# Editing a minibinder against a cupin barrel protein

A tryptophan, with its broad indole ring, is the landmark of this site on a cupin superfamily barrel domain protein from Negativicutes. It sits among largely hydrophobic strands, bordered by loops that carry hydroxyl and acidic groups.

Target sequence: MSVFPEIIRHIPQRDYGIEGLTVRVDHTSTGTVYFVSAEKEVHFPEHAHAEQWTIVVSGKCLLTMDGATRTYQQGDTYVIPGNKKHQITLCAGYAEVDYVDDPCDGEA

Starting binder sequence: MSEEERREKARDLLPIFEFLAKAFKDDDEMMELLFNAFKERLENRGYDDYIKELREIYEEVLKNR

Co-folded model of the target and the binder:
Amino acid sequence: MSVFPEIIRHIPQRDYGIEGLTVRVDHTSTGTVYFVSAEKEVHFPEHAHAEQWTIVVSGKCLLTMDGATRTYQQGDTYVIPGNKKHQITLCAGYAEVDYVDDPCDGEA
Amino acid sequence: MSEEERREKARDLLPIFEFLAKAFKDDDEMMELLFNAFKERLENRGYDDYIKELREIYEEVLKNR
């Protein structure tokens, strides 16, 4: 069952080709908002982008950055600095809301 | 980043929170979680003066659900 209400589920998806992962993307004038959920364990490869602020709304994730791995769970927030390489694993049942400090994030 | 750009990004958190609060209006626990997260973000970036507006949005959404 999705933790995101119906109005959020109308936001366009970005397809990462990963089974069980749903990512919805809303660009604002100042940044890009992501609505992320995972039905099963998902491993994102190491990447970097503009500064990201994250609110964990369900489940937990494992963030690896600067050679250290930290677990974040519902109610936690975290910041990934701009241009910092990081890898994240989402546990099954995970959901988060992200703000990335680039209004055009992810567009090629 | 200029101070004007930093301020604009901080102000943009208000309509983003309003959208989320309306989306989750019937989930008291989630609304409180989101409010506290946005409040902390504004505090950490030095924009405490927007917290009154954030609270007004929160209270208005609660009033109108």
């Amino acid at each position: 069952m999705s933790v995101f209400p119906e109005i959020i589920r109308h936001i366009p998806q970005r397809d990462y080709g990963i089974e069980g992962l749903t990512v919805r993307v809303d660009h604002t004038s100042t940044g890009t908002v992501y609505f992320v959920s995972a039905e099963k364990e998902v491993h994102f490869p190491e990447h970097a982008h503009a500064e990201q602020w994250t609110i964990v709304v369900s489940g937990k994730c494992l963030l690896t950055m600067d050679g250290a791995t930290r677990t974040y769970q519902q109610g936690d927030t975290y910041v990934i600095p701009g241009n910092k390489k990081h890898q994240i694993t989402l546990c099954a049942g995970y959901a988060e809301v992200d703000y990335v400090d680039d209004p055009c994030d992810g567009e090629a | 980043m200029s101070e004007e750009e930093r301020r604009e990004k901080a102000r943009d958190l208000l309509p983003i929170f309003e959208f989320l609060a309306k989306a989750f209006k019937d989930d008291d626990e989630m609304m409180e979680l989101l409010f506290n997260a946005f409040k902390e973000r504004l505090e950490n970036r030095g924009y405490d003066d927007y917290i009154k507006e954030l609270r007004e949005i929160y209270e208005e959404v609660l009033k109108n659900r």

The binder has 65 residues and meets the site with its first two helices. All structures and effects on binding are a prediction model's presumably reasonable guesses, not measurements. Each candidate is made from and compared with the current lead, initially the starting design.

## Candidate 1: E8A, F24Y, E29K

The predicted verdict on E8A, F24Y and E29K is essentially unchanged binding. On helix 1, A8 only grazes target T30, while Y24 keeps target P5 but loses F4 and I8. Position 29 has no stable partner. New packing by binder F19 and L20 may offset the losses. The starting design remains the current lead.

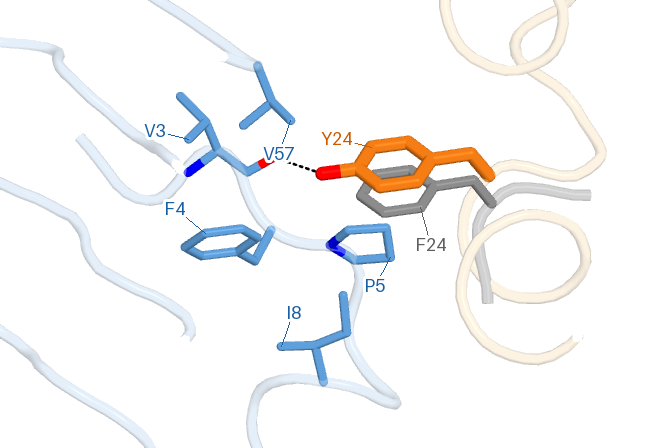
F24Y near target F4, P5 and I8, with the old side chain gray, the new one orange and target residues blue. Each close-up shows one of several predicted models, with close polar atoms joined by dashes; the text follows the consensus of the predictions, so the two can differ.

## Candidate 2: D12S, L33T

If D12S and L33T were made, binding would be expected to weaken. On helix 1, D12 hydrogen-bonds to target T28 and T30, whereas the shorter serine reaches only T30. On helix 2, T33 still meets target G75, but neighboring L34 loses target I55. Either edit could be responsible, and neither is kept.

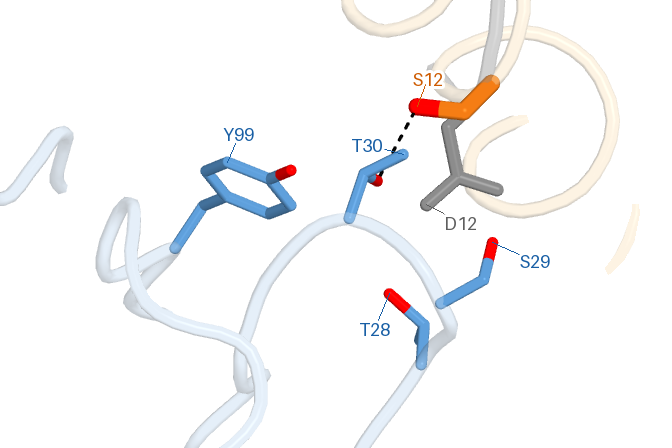
D12S beside target T28, S29 and T30.

## Candidate 3: L34F, R45K

For L34F and R45K against this target, the prediction is favorable. L34 touches target I55, while the larger phenylalanine also reaches V57 and V97. Fuller coverage of these hydrophobic strands plausibly outweighs the salt bridge to target E51 that R45K gives up farther along helix 2. Both edits enter the current lead.

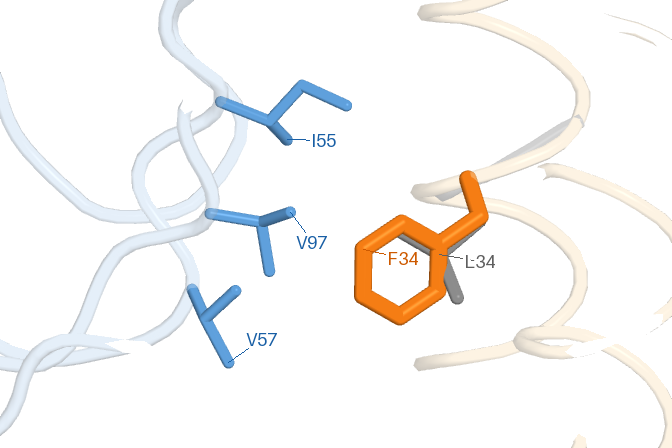
L34F with target I55, V57 and V97.

## Candidate 4: D26E, L33A, F34L, N36D

The computed verdict on D26E, L33A, F34L and N36D is greatly reduced binding. Returning to leucine gives up target V57 and V97, and the small A33 hardly reaches target G75. Positions 26 and 36 have no lasting target contact, so thinner packing along helix 2 is the likeliest cause. The edits are dropped.

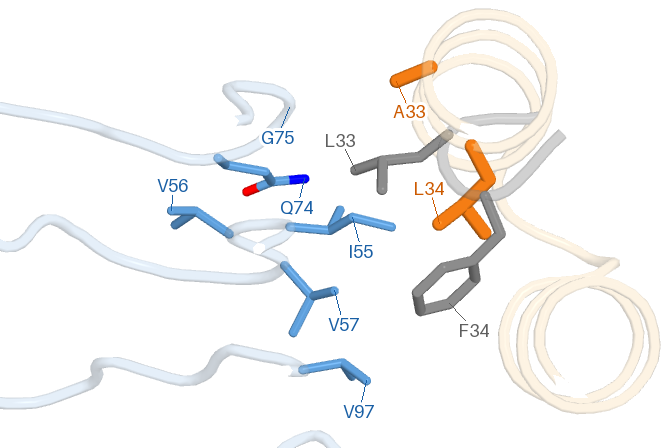
F34L and L33A near target I55, V57, G75 and V97.

## Candidate 5: E8S, R41I

With E8S and R41I, predicted binding would be severely compromised. On helix 2, R41 lies against target W53 and pairs its charge with target E51; isoleucine preserves only the packing. S8 loses a marginal contact, binder D12 loses target T28, and binder F38 leaves target W53. The cost may therefore be spread across both helices. Neither edit is kept.

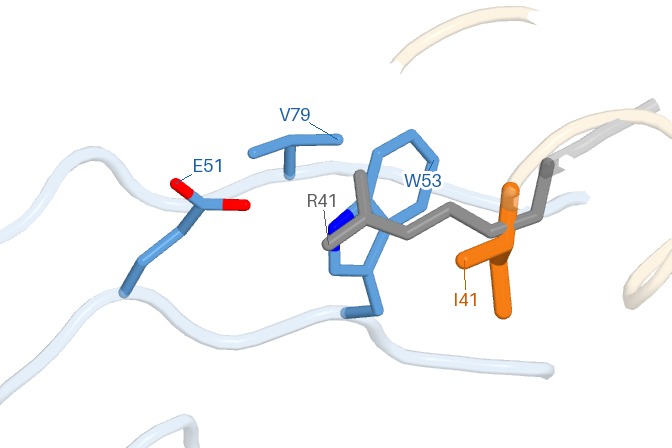
R41I beside target E51 and W53.

## Candidate 6: F38M, R41Y

F38M with R41Y is modelled as strongly unfavorable. The F38 ring on helix 2 spans target W53 and I55, but flexible methionine holds only W53. Y41 also meets that tryptophan, yet lacks the charge to form a salt bridge with target E51. This candidate cannot separate the losses, and the current lead stands.

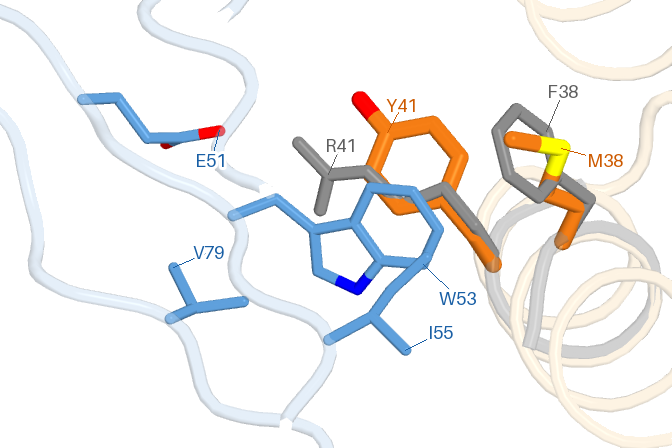
R41Y and F38M with target E51, W53 and I55.

## Candidate 7: L33F, E40Y

The predicted verdict on L33F and E40Y is much weaker binding. F33 adds target I55 and V56, but binder F34 loses target V97, perhaps because the adjacent rings crowd each other. Y40 also forfeits the glutamate's hydrogen bond to target T77. Extra contact at one position need not help the whole, and both edits are discarded.

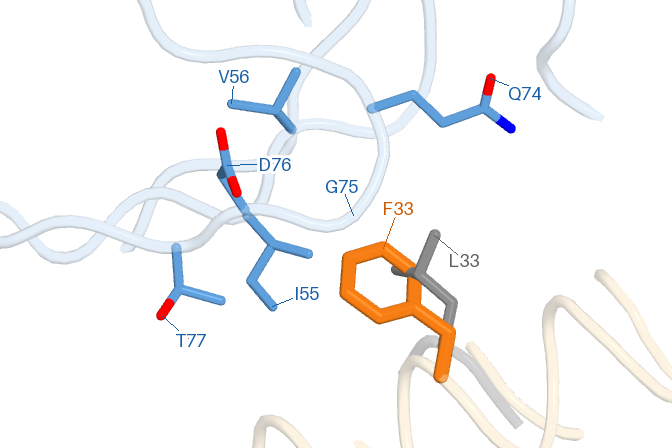
L33F near target I55, V56 and G75.

## Candidate 8: K9R, F38V, K63R

If K9R, F38V and K63R were made, modelled binding would fall sharply. R9 keeps the salt bridge to target D101 but sheds the lysine's packing, and position 63 on helix 3 makes no regular contact. V38 retains target W53 but loses I55, as methionine does, suggesting that this position needs the ring's reach. None is carried forward.

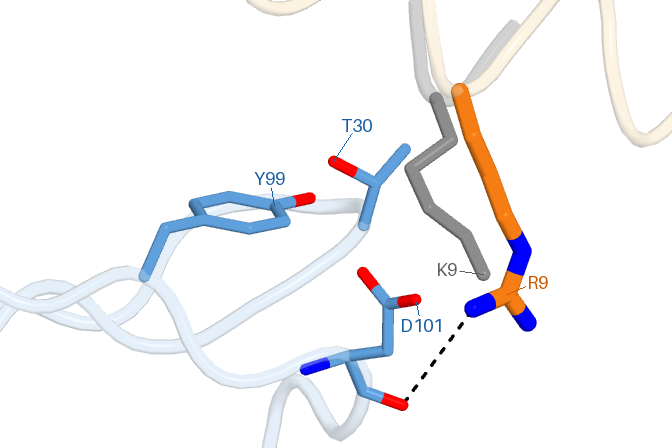
K9R with target T30, Y99 and D101.

## Candidate 9: K9R, P15G, E29K

For K9R, P15G and E29K, the computed effect is favorable. R9 rests against target T30 and pairs with D101, while G15 and K29 have no stable partners. Elsewhere, binder E8 gains a hydrogen bond to target S29, binder D12 bonds to the backbone of target T30, and binder K45 pairs with target E51. Removing proline may let helix 1 settle better, though no candidate isolates that edit. All three join the current lead.

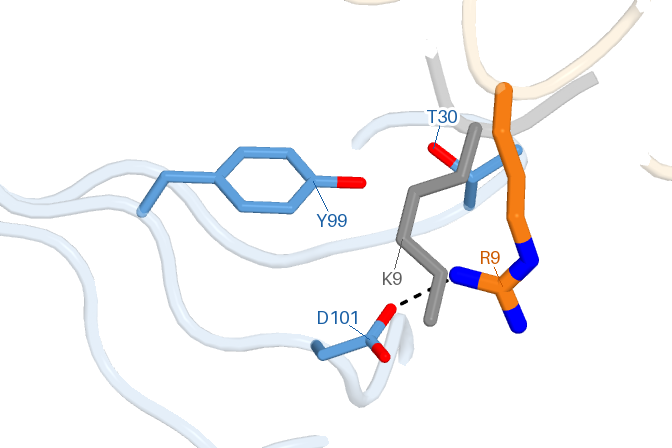
K9R beside target T30 and D101.

## Candidate 10: D12N, A23L

The modelled verdict on D12N and A23L is reduced binding. Neutral N12 still hydrogen-bonds to target T28 and T30 and adds Y99, but loses the T30 backbone. Farther along helix 1, L23 keeps target P5 and loses I8, hinting that a small side chain fits better there. The current lead stays.

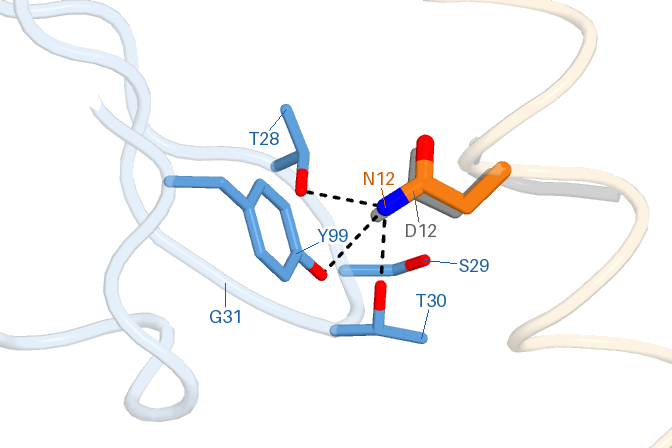
D12N among target T28, T30 and Y99.

## Candidate 11: E8Q, R41Y

With E8Q and R41Y, predicted binding would be about the same. Q8 preserves the glutamate's contacts. Y41 stays against target W53 without the E51 salt bridge, so that bridge appears dispensable here. New contacts from binder R9 and L13 to target Y99 may compensate. The edits are not adopted.

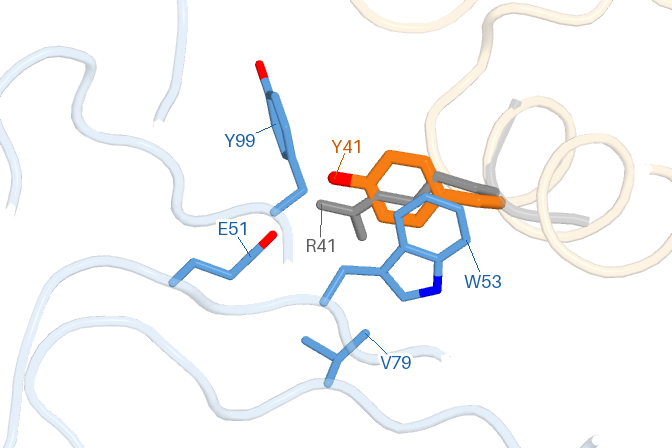
R41Y with target E51, W53 and Y99.

## Candidate 12: I16H, F24V

I16H with F24V is predicted to be unfavorable. In the middle of helix 1, the more polar histidine keeps target Y99 but trades hydrophobic V33 for T28. V24 still touches target P5. Binder E8, R9 and D12 all lose polar interactions, suggesting a disturbance that travels along the helix. Neither edit is kept.

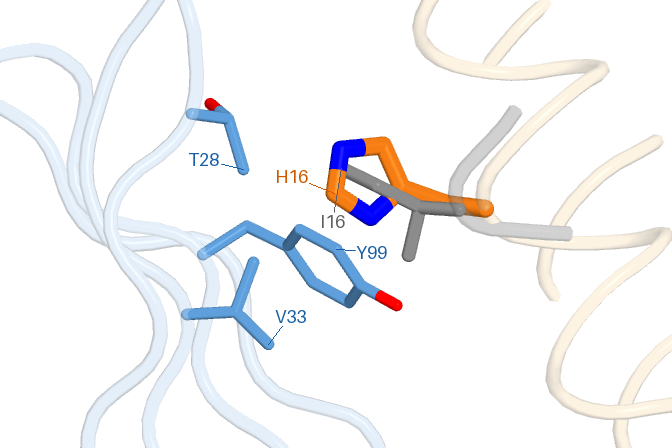
I16H near target T28, V33 and Y99.

## Candidate 13: E8Q, D12P

The computed verdict on E8Q and D12P is weaker binding. P12 touches target T30 but makes none of the aspartate's hydrogen bonds, and Q8 loses its bond to target S29. Proline, which can also distort a helix, is the likelier cause, since E8Q is tolerated in candidate 11. Both are set aside.

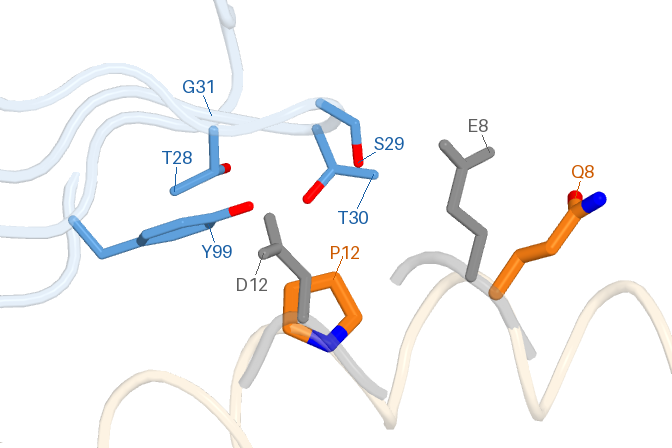
D12P and E8Q beside target T28, S29 and T30.

## Candidate 14: F24T, F34I, R41Y

If F24T, F34I and R41Y were made, binding would be expected to suffer greatly. T24 leaves target P5, I34 leaves target I55 and V57, and Y41 lacks the salt bridge to target E51. The binder also shifts, plausibly because both helices lose an aromatic support. The current lead is retained.

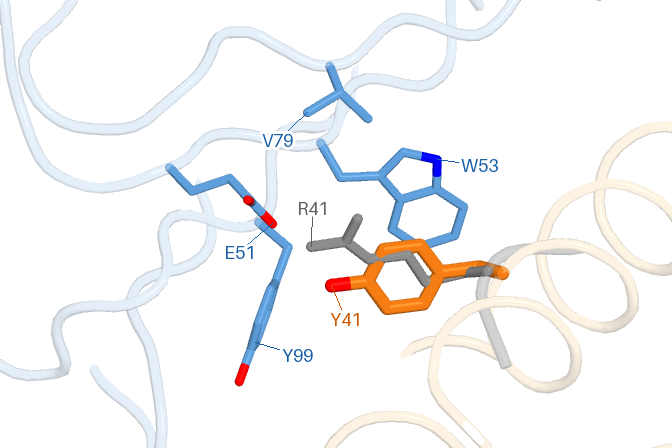
R41Y near target E51, W53 and V79.

## Candidate 15: D12Y, A23F, R41N

For D12Y, A23F and R41N, the prediction is strongly unfavorable. The binder cannot be placed reliably, so there are no new contacts to interpret. Bulky rings may fit poorly where D12 bonds to target T28 and T30 and where A23 nestles against target P5 and I8. Asparagine also lacks the reach and charge of R41. All are dropped.

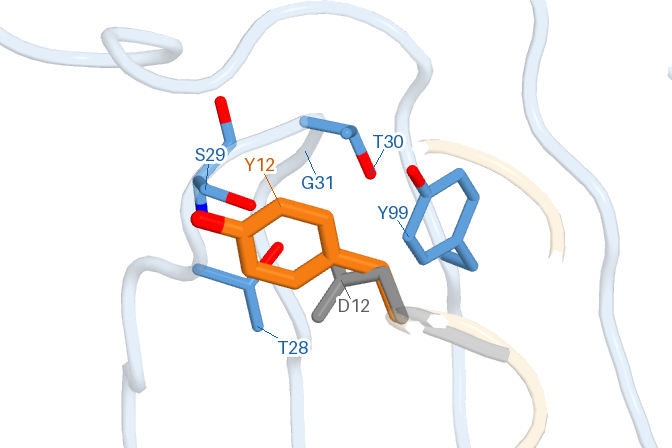
D12Y, laid onto the current lead's pose, near target T28, T30 and Y99.

## Candidate 16: F19L, K22L, F24Y, L33I

The predicted verdict on F19L, K22L, F24Y and L33I is improved binding. L19 only skims target I7, I11 and F35, where phenylalanine sits closely. L22 brushes target I7, Y24 keeps target P5, and I33 adds target Q74 to G75. Binder L20 gains target V97, M30 gains target Q74, and D12 bonds to the backbone of target S29. Better overall seating may explain the result, but no single edit can claim it. All four enter the current lead.

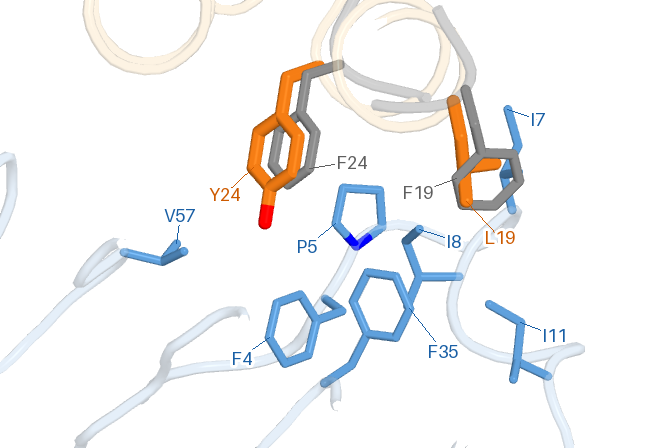
F19L and F24Y with target P5, I7, I8, I11 and F35.

## Candidate 17: R9A, I16L

With R9A and I16L, modelled binding would be largely untouched. A9 still meets target T30 but cannot pair with target D101, which binder K45 now engages. L16 keeps target V33 and exchanges Y99 for F35, an apparently even trade of aromatic neighbors. The current lead stays.

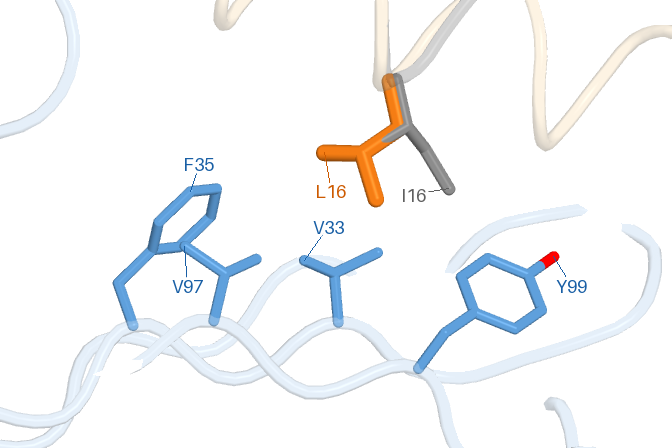
I16L among target V33, F35 and Y99.

## Candidate 18: D12H, M30W, A37P, R41A

Together, D12H, M30W, A37P and R41A are computed to be highly unfavorable. H12 bonds to target T30 and Y99 but loses T28 and S29. W30 leaves target V57 and Q74, P37 scarcely reaches target I55, and A41 gives up target E51 and most contact with W53. Proline may also bend helix 2, and the binder shifts. None is kept.

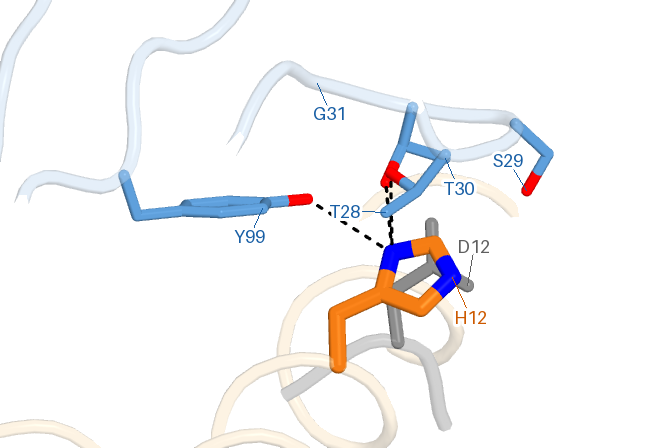
D12H beside target T28, S29, T30 and Y99.

## Candidate 19: E8K, R9K, D26Y

The predicted verdict on E8K, R9K and D26Y is roughly unchanged binding. K8 remains marginal despite the charge reversal, K9 matches the arginine's contacts with target T30 and D101, and loop position 26 stays unengaged. The edits are not carried forward.

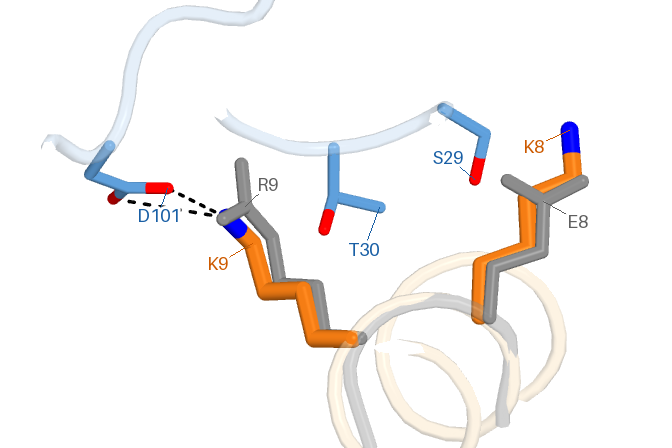
R9K and E8K near target S29, T30 and D101.

## The resulting design

Candidate 16 is the best overall, with predicted binding far better than that of the start. It carries K9R, P15G, F19L, K22L, F24Y, E29K, L33I, L34F and R45K.

Final sequence: MSEEERRERARDLLGIFELLALAYKDDDKMMEIFFNAFKERLENKGYDDYIKELREIYEEVLKNR

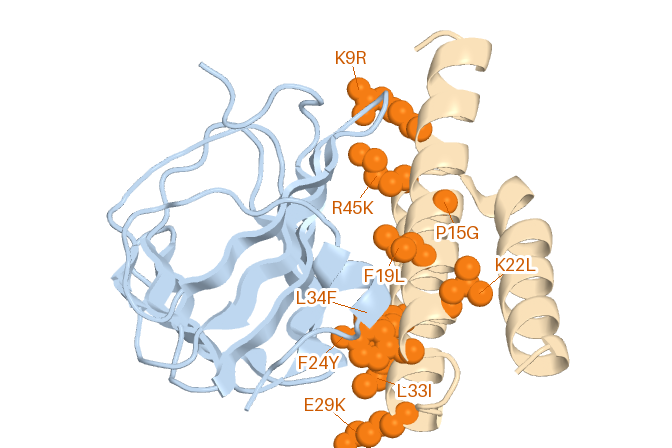
The final complex, with the target pale blue, the binder pale orange and side chains that differ from the start as orange spheres.

## What this target wants

Because edits always come in groups, single-position preferences are inferences. On helix 2, the predictions favor phenylalanines at 34 and 38 covering target W53, I55 and V57, supported by M30, I33 and a small A37. R41 and K45 complement target E51. Most candidates replacing R41 fare far worse, although tyrosine is tolerated in one.

On helix 1, they favor aspartate at 12, hydrogen-bonded to the target loop from T28 to T30; every candidate replacing it fares worse. Aliphatic side chains at 16 and 20 suit the target's strands, while a small residue at 23 and an aromatic one at 24 suit the area around target P5. Binder positions 8 and 9 are more forgiving.

The predictions argue against shrinking binder F34 or F38, adding bulk at 23, placing large rings at 30 or 33, and introducing proline into either contacting helix.